Fitting a helical minibinder to an archaeal acylphosphatase

This site offers a binder a shallow surface of alanines, glycines and larger hydrophobic residues, bordered by charges. The chemical problem is to cover the nonpolar part closely without burying a charge or polar group that has no partner. The target is an acylphosphatase from Archaea, and the binder is an 87-residue minibinder that faces it with two helices.

Target sequence: MQIRAIAIVHGKVQGVGFRAATRALALDLGVKGYVENLSDGTVRVVAEAEEDIMENFLKCIEARELFGKNIVSKMDVTRENATGEFNDFSILR

Starting binder: MSEEFKRRLRRVLYEMLRGLRRSMREKQRIQDELLELLDEAMASGDEEGSKVFRRLIIGVYEIMKREFGIQEYVKDRLKEEYGDEVQ

Co-folded model of the target and the binder:
Amino acid sequence: MQIRAIAIVHGKVQGVGFRAATRALALDLGVKGYVENLSDGTVRVVAEAEEDIMENFLKCIEARELFGKNIVSKMDVTRENATGEFNDFSILR
Amino acid sequence: MSEEFKRRLRRVLYEMLRGLRRSMREKQRIQDELLELLDEAMASGDEEGSKVFRRLIIGVYEIMKREFGIQEYVKDRLKEEYGDEVQ
């Protein structure tokens, strides 16, 4: 079952390669959508995939480092029905 | 701990921050170049090249995550031990 996830990613997530990594992971997993910096310093990820692939994707982008502070401090995720509108995964500037 | 020890530690911590910041800036530039190479590979249908660039992007980010964590830890130590507020 295809689902859509809208994640608002909190932390020091801008200017640290998060968007690049998110896109590369999405392409590896077959996740469609986009990632963009928001003006409030958060990052928005809009993704569509099968439910099990989606949950793996979200876990990977939130992954906590063992030592030190994590780049991602939290994610607020909303799940809904997929629209099927995406054909790739892009970085919006 | 002696005053000499404290001065040496403070100096080393600042040297670590300087090196980590330089390393992070360099990796940000590398990520931008890898993204461009990935886009070119995808546009040309070079699936093997696309896979290489995706893996490199992910690998560089794993290093950046580690460097960020250390950077923040060092800032916390500077504040705790010396009252230094470092951005």

All structures here are computed, and every statement about binding comes from a prediction rather than a measurement. Each trial changes the running best and is compared with it. Residues belong to the binder unless marked as the target's.

Trial 1. I58F/Y61L changes two helix 2 residues: I58 rests on target A24, and Y61 covers target G17, F18, A21 and I71. The variant is predicted to bind more weakly and is dropped. It has no reliable pose. Crowding at 58 or the missing ring at 61 could be responsible.

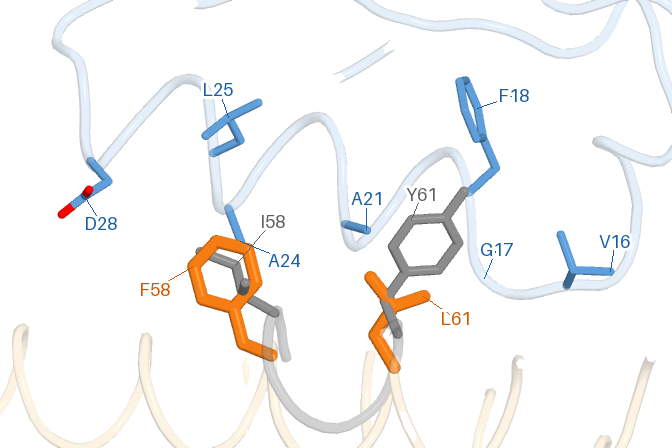
I58F/Y61L near target G17, F18, A21 and A24, with old side chains gray, new ones orange and target residues blue. Dashes in these pictures mark polar contacts in a single prediction; some don't hold up in repeat predictions, and the text doesn't count them.

Trial 2. M64R replaces a helix 2 methionine lying against target V16. Predicted binding is weaker, so M64 stays. The model cannot place this variant confidently, perhaps because a charged group suits a valine neighbor poorly.

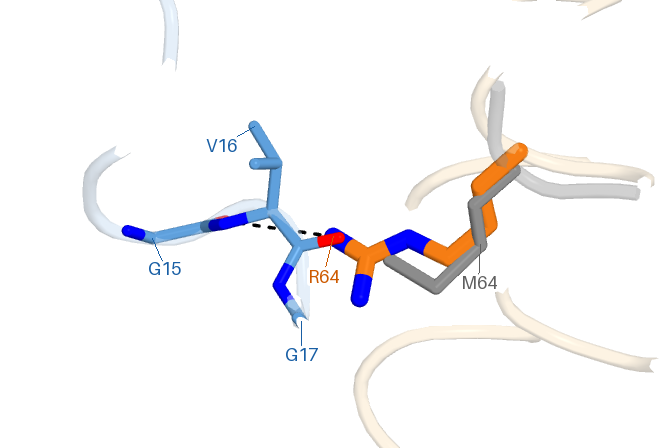
M64R beside target G15, V16 and G17.

Trial 3. V60L enlarges a helix 2 residue with no consistent target contact. Predicted binding is essentially unchanged, and valine stays. Leucine makes no lasting contact either, which probably explains the indifference.

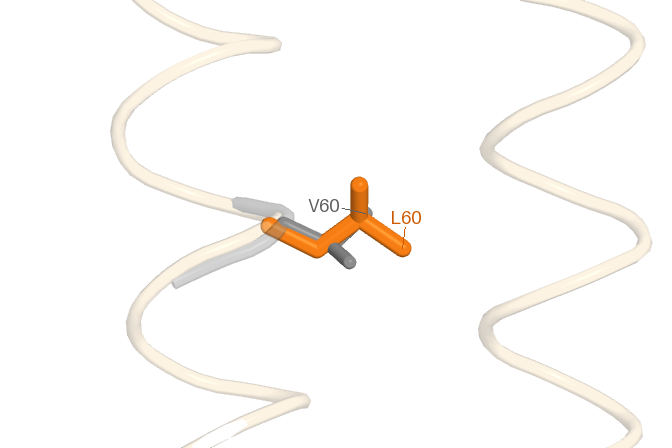
V60L, with no target residue close enough to draw.

Trial 4. Q31H/I58A changes Q31 in helix 1, which grazes target G17 and A20, and shortens I58 over target A24. The pair is predicted to bind more weakly and is discarded. No dependable pose emerges. Alanine may leave a gap, but the histidine could also be at fault.

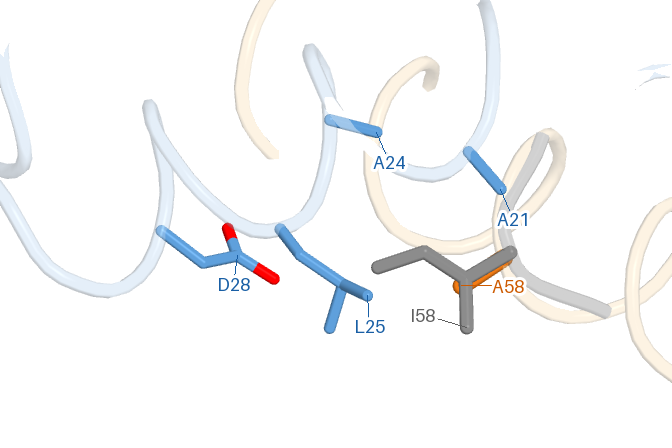
I58A laid onto the earlier design's pose, near target A21, A24, L25 and D28.

Trial 5. I57A/R66S trims two helix 2 side chains: I57 sits on target A20 and A24, and R66 forms a salt bridge with target E65. The prediction is weaker binding, so neither is kept. The pose is uncertain, and losing either the packing or the charge pair might explain the result.

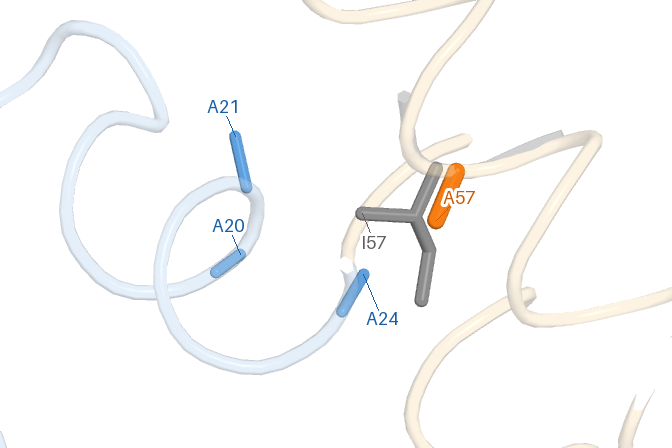
I57A near target A20, A21 and A24.

Trial 6. G69L/I70A acts farther along helix 2, where G69 only brushes target F67 and K69, and I70 leans on target F67. This design is predicted to bind more tightly and becomes the running best. L69 meets target L66, K69 and I71, while A70 has no stable contact. M24 and Y61 gain target V16, and M64 gains target G17, though F68 leaves target N70 and E72 loses target K69 and its salt bridge to target K12. The added nonpolar packing plausibly outweighs these losses, but neither change is tested alone.

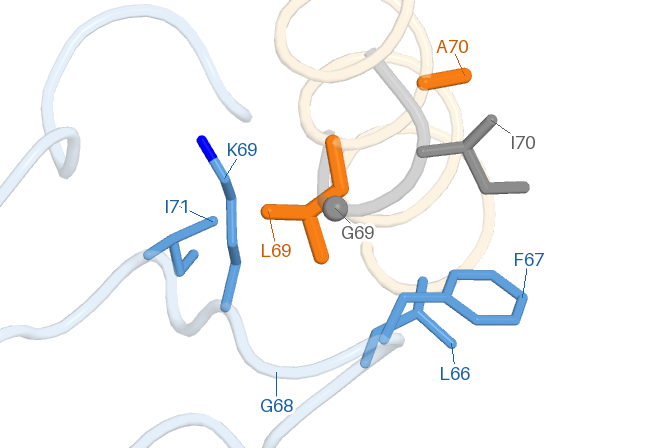
G69L/I70A near target L66, F67, K69 and I71.

Trial 7. E62Y replaces a helix 2 glutamate that has no persistent target contact in the running best. Binding is predicted to weaken, and E62 stays. The tyrosine finds no regular partner, while K65 gains a hydrogen bond to the backbone of target A63. These contacts do not explain the decline.

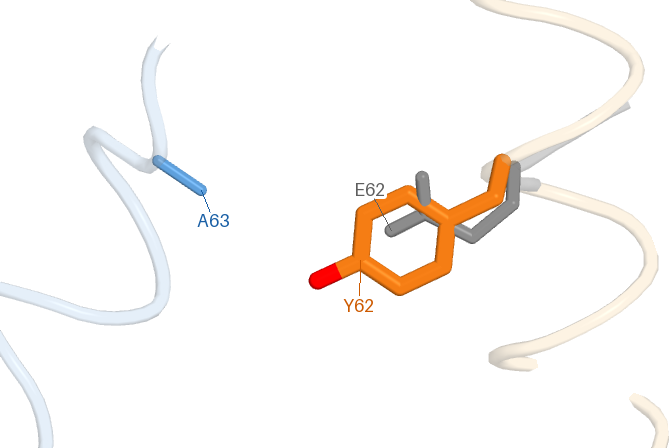
E62Y near target A63.

Trial 8. R54H/F68I changes opposite ends of the helix 2 interface. R54 lies across target A24, L27 and D28, forming a salt bridge with the last, and F68 touches target K12, V16 and I71. The variant is predicted to bind much more weakly and is set aside. Its placement is unreliable. Shorter, mostly neutral histidine is unlikely to preserve the salt bridge, and the missing ring at 68 may also matter.

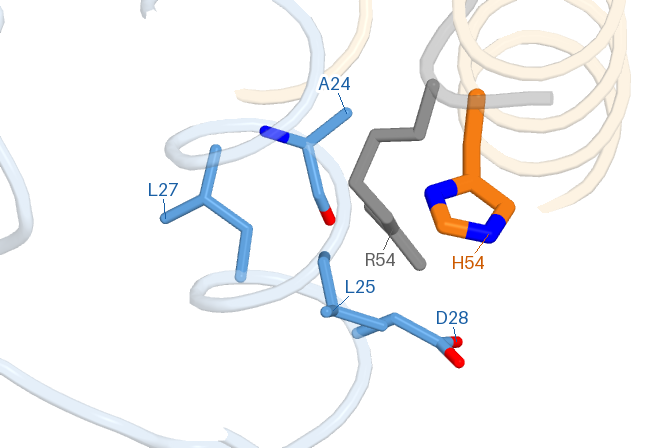
R54H near target A24, L25, L27 and D28.

Trial 9. I57N/L69E makes two hydrophobic positions polar: I57 on target A20 and A24, and L69 on target L66, K69 and I71. Much weaker binding is predicted, and both changes are dropped. There is no trustworthy pose. Burying an amide or carboxylate against these mostly nonpolar partners would probably cost hydration with little return.

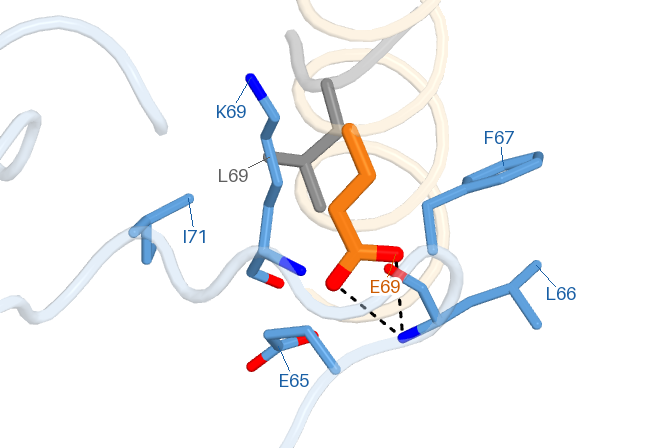
L69E near target E65, L66, F67, K69 and I71.

Trial 10. Y61F/K65A removes a hydroxyl from the ring covering target V16, G17, F18, A21 and I71, and shortens a helix 2 lysine touching target I71. The model predicts tighter binding, making this the running best. F61 keeps all those partners except target I71, which A65 still touches, and L69 loses target K69. Less polar material over a hydrophobic surface may help, though this trial cannot divide the credit.

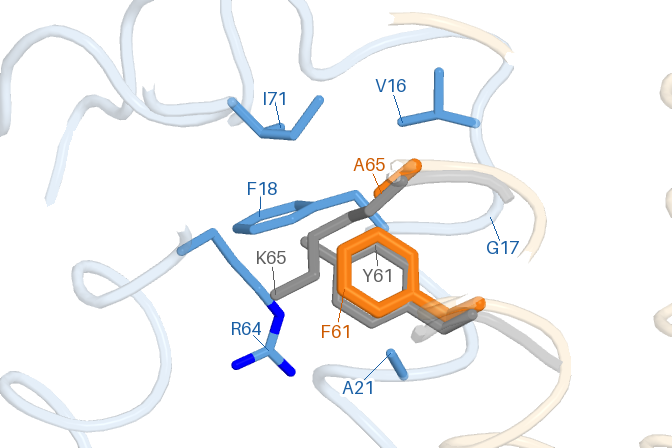
Y61F/K65A near target V16, G17, F18, A21, R64 and I71.

Trial 11. R54L replaces the arginine that spans target A24 and L27 and pairs with target D28. Predicted binding is far weaker, so R54 stays. Leucine touches the same residues but cannot form the salt bridge. This single change strongly suggests that the charge pair matters beyond the packing.

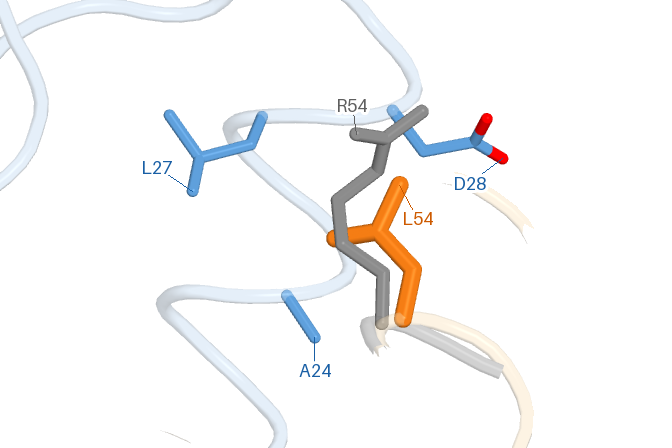
R54L near target A24, L27 and D28.

Trial 12. E62Y returns on the current running best, where E62 just skims target R64. The design is predicted to bind more tightly and is carried forward. Y62 now settles against target L66 and F67. A65 and R66 also gain target F67, and I58 gains target L25. Only Y61F/K65A separates this background from that of trial 7, so those changes apparently let the ring reach this patch, perhaps by clearing the long lysine away.

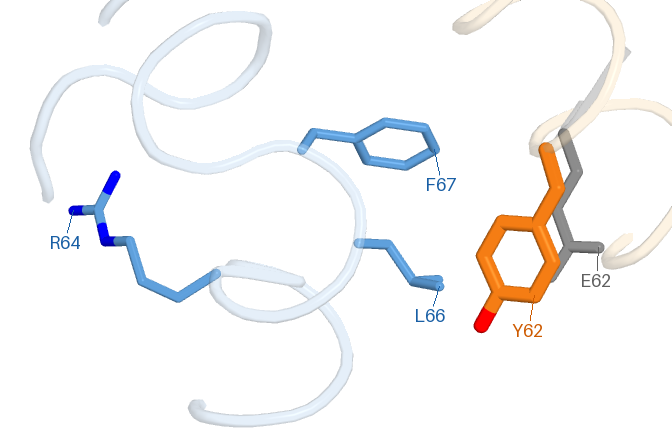
E62Y near target R64, L66 and F67.

Trial 13. F61Y/M64Q adds a hydroxyl to the ring over target V16, G17, F18 and A21, and replaces the methionine on target V16 and G17. The pair is predicted to bind more weakly and is not kept. Y61 holds the same partners, but Q64 retains only target V16, and Q31 loses target A20. As with arginine in trial 2, a polar group at 64 may fit poorly.

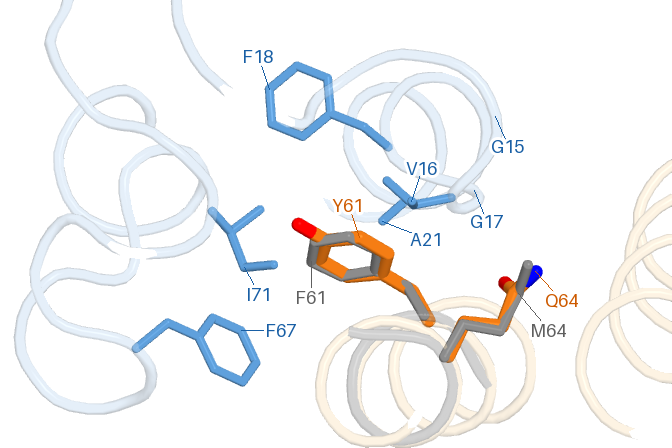
F61Y/M64Q near target V16, G17, F18 and A21.

Trial 14. F61M swaps the ring on target V16, G17, F18 and A21 for a flexible chain. Weaker binding is predicted, so F61 stays. Methionine reaches the same residues, yet M24 loses target V16, Q31 loses target A20 and M64 loses target G17. A rigid, flat ring may seat the surrounding interface better.

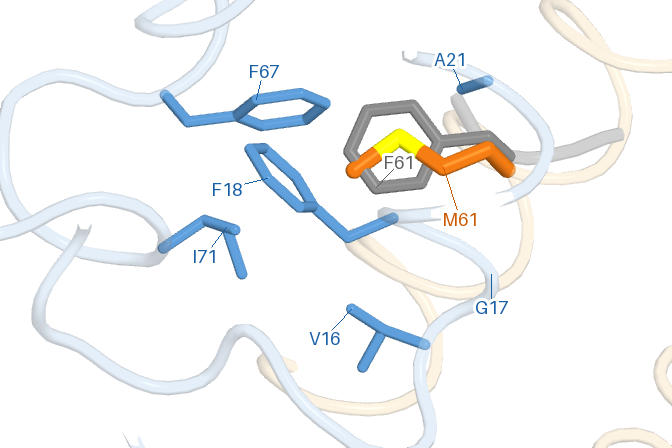
F61M near target V16, G17, F18 and A21.

Trial 15. R66Q neutralizes an arginine that now rests on target F67. Predicted binding is about the same, and R66 stays. Glutamine keeps that contact, suggesting that the charge contributes little in this design.

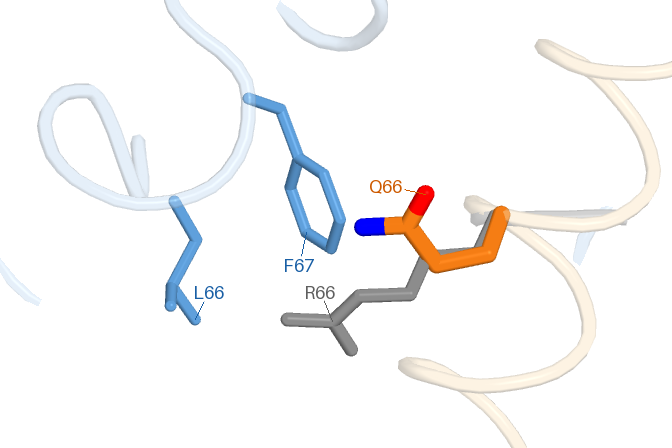
R66Q near target L66 and F67.

Trial 16. F61Y alone restores the hydroxyl on the ring covering target V16, G17, F18 and A21. The prediction hardly moves, and F61 is retained. Tyrosine keeps those contacts, although Q31 loses target A20. This points to M64Q as the main cost in trial 13 and hints that K65A mattered more in trial 10, though that background differed.

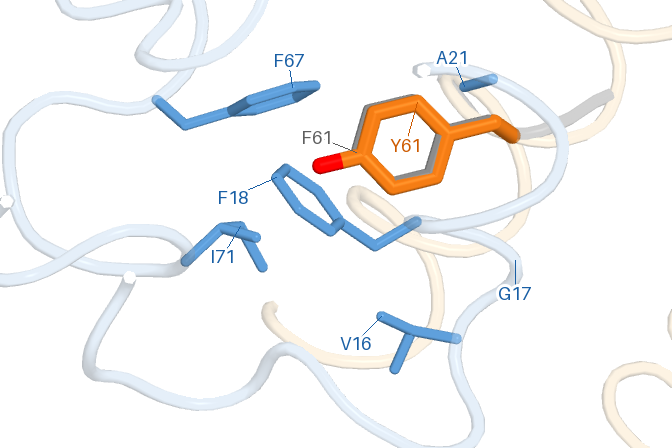
F61Y near target V16, G17, F18 and A21.

The overall best is the design from trial 12, carrying Y61F/E62Y/K65A/G69L/I70A. It is predicted to bind far more tightly than the starting binder, with a confidently modelled interface.

Final binder: MSEEFKRRLRRVLYEMLRGLRRSMREKQRIQDELLELLDEAMASGDEEGSKVFRRLIIGVFYIMAREFLAQEYVKDRLKEEYGDEVQ

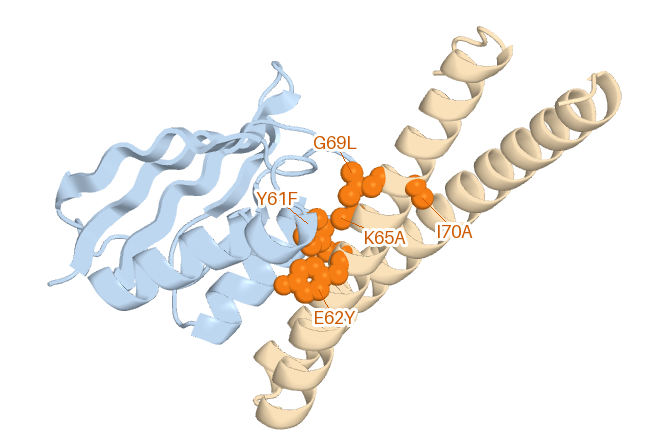
The final complex, with the target pale blue, the binder pale orange and side chains that differ from the start as orange spheres.

For this target, the predictions favor a nonpolar helix 2 face anchored by a charge pair, R54 with target D28. They favor an aromatic ring, phenylalanine or tyrosine, at 61 over target V16 through A21, with methionine beside it at 64. Tyrosine at 62 suits target L66 and F67, but only in the background with F61 and the small A65. Leucine at 69, introduced together with A70, covers target N70 and I71.

I57 and I58 over the target's alanines and F68 on target K12 and V16 look worth keeping, although each was changed only in pairs. Helix 1 adds untested support from L35 on target A20 and I91, M42 on target L27, and D39 paired with target R23. Position 60 tolerates leucine, and 66 tolerates glutamine. The predictions argue against removing the charge at 54, giving up the ring at 61, or placing polar side chains at 64 and probably at 57 or 69.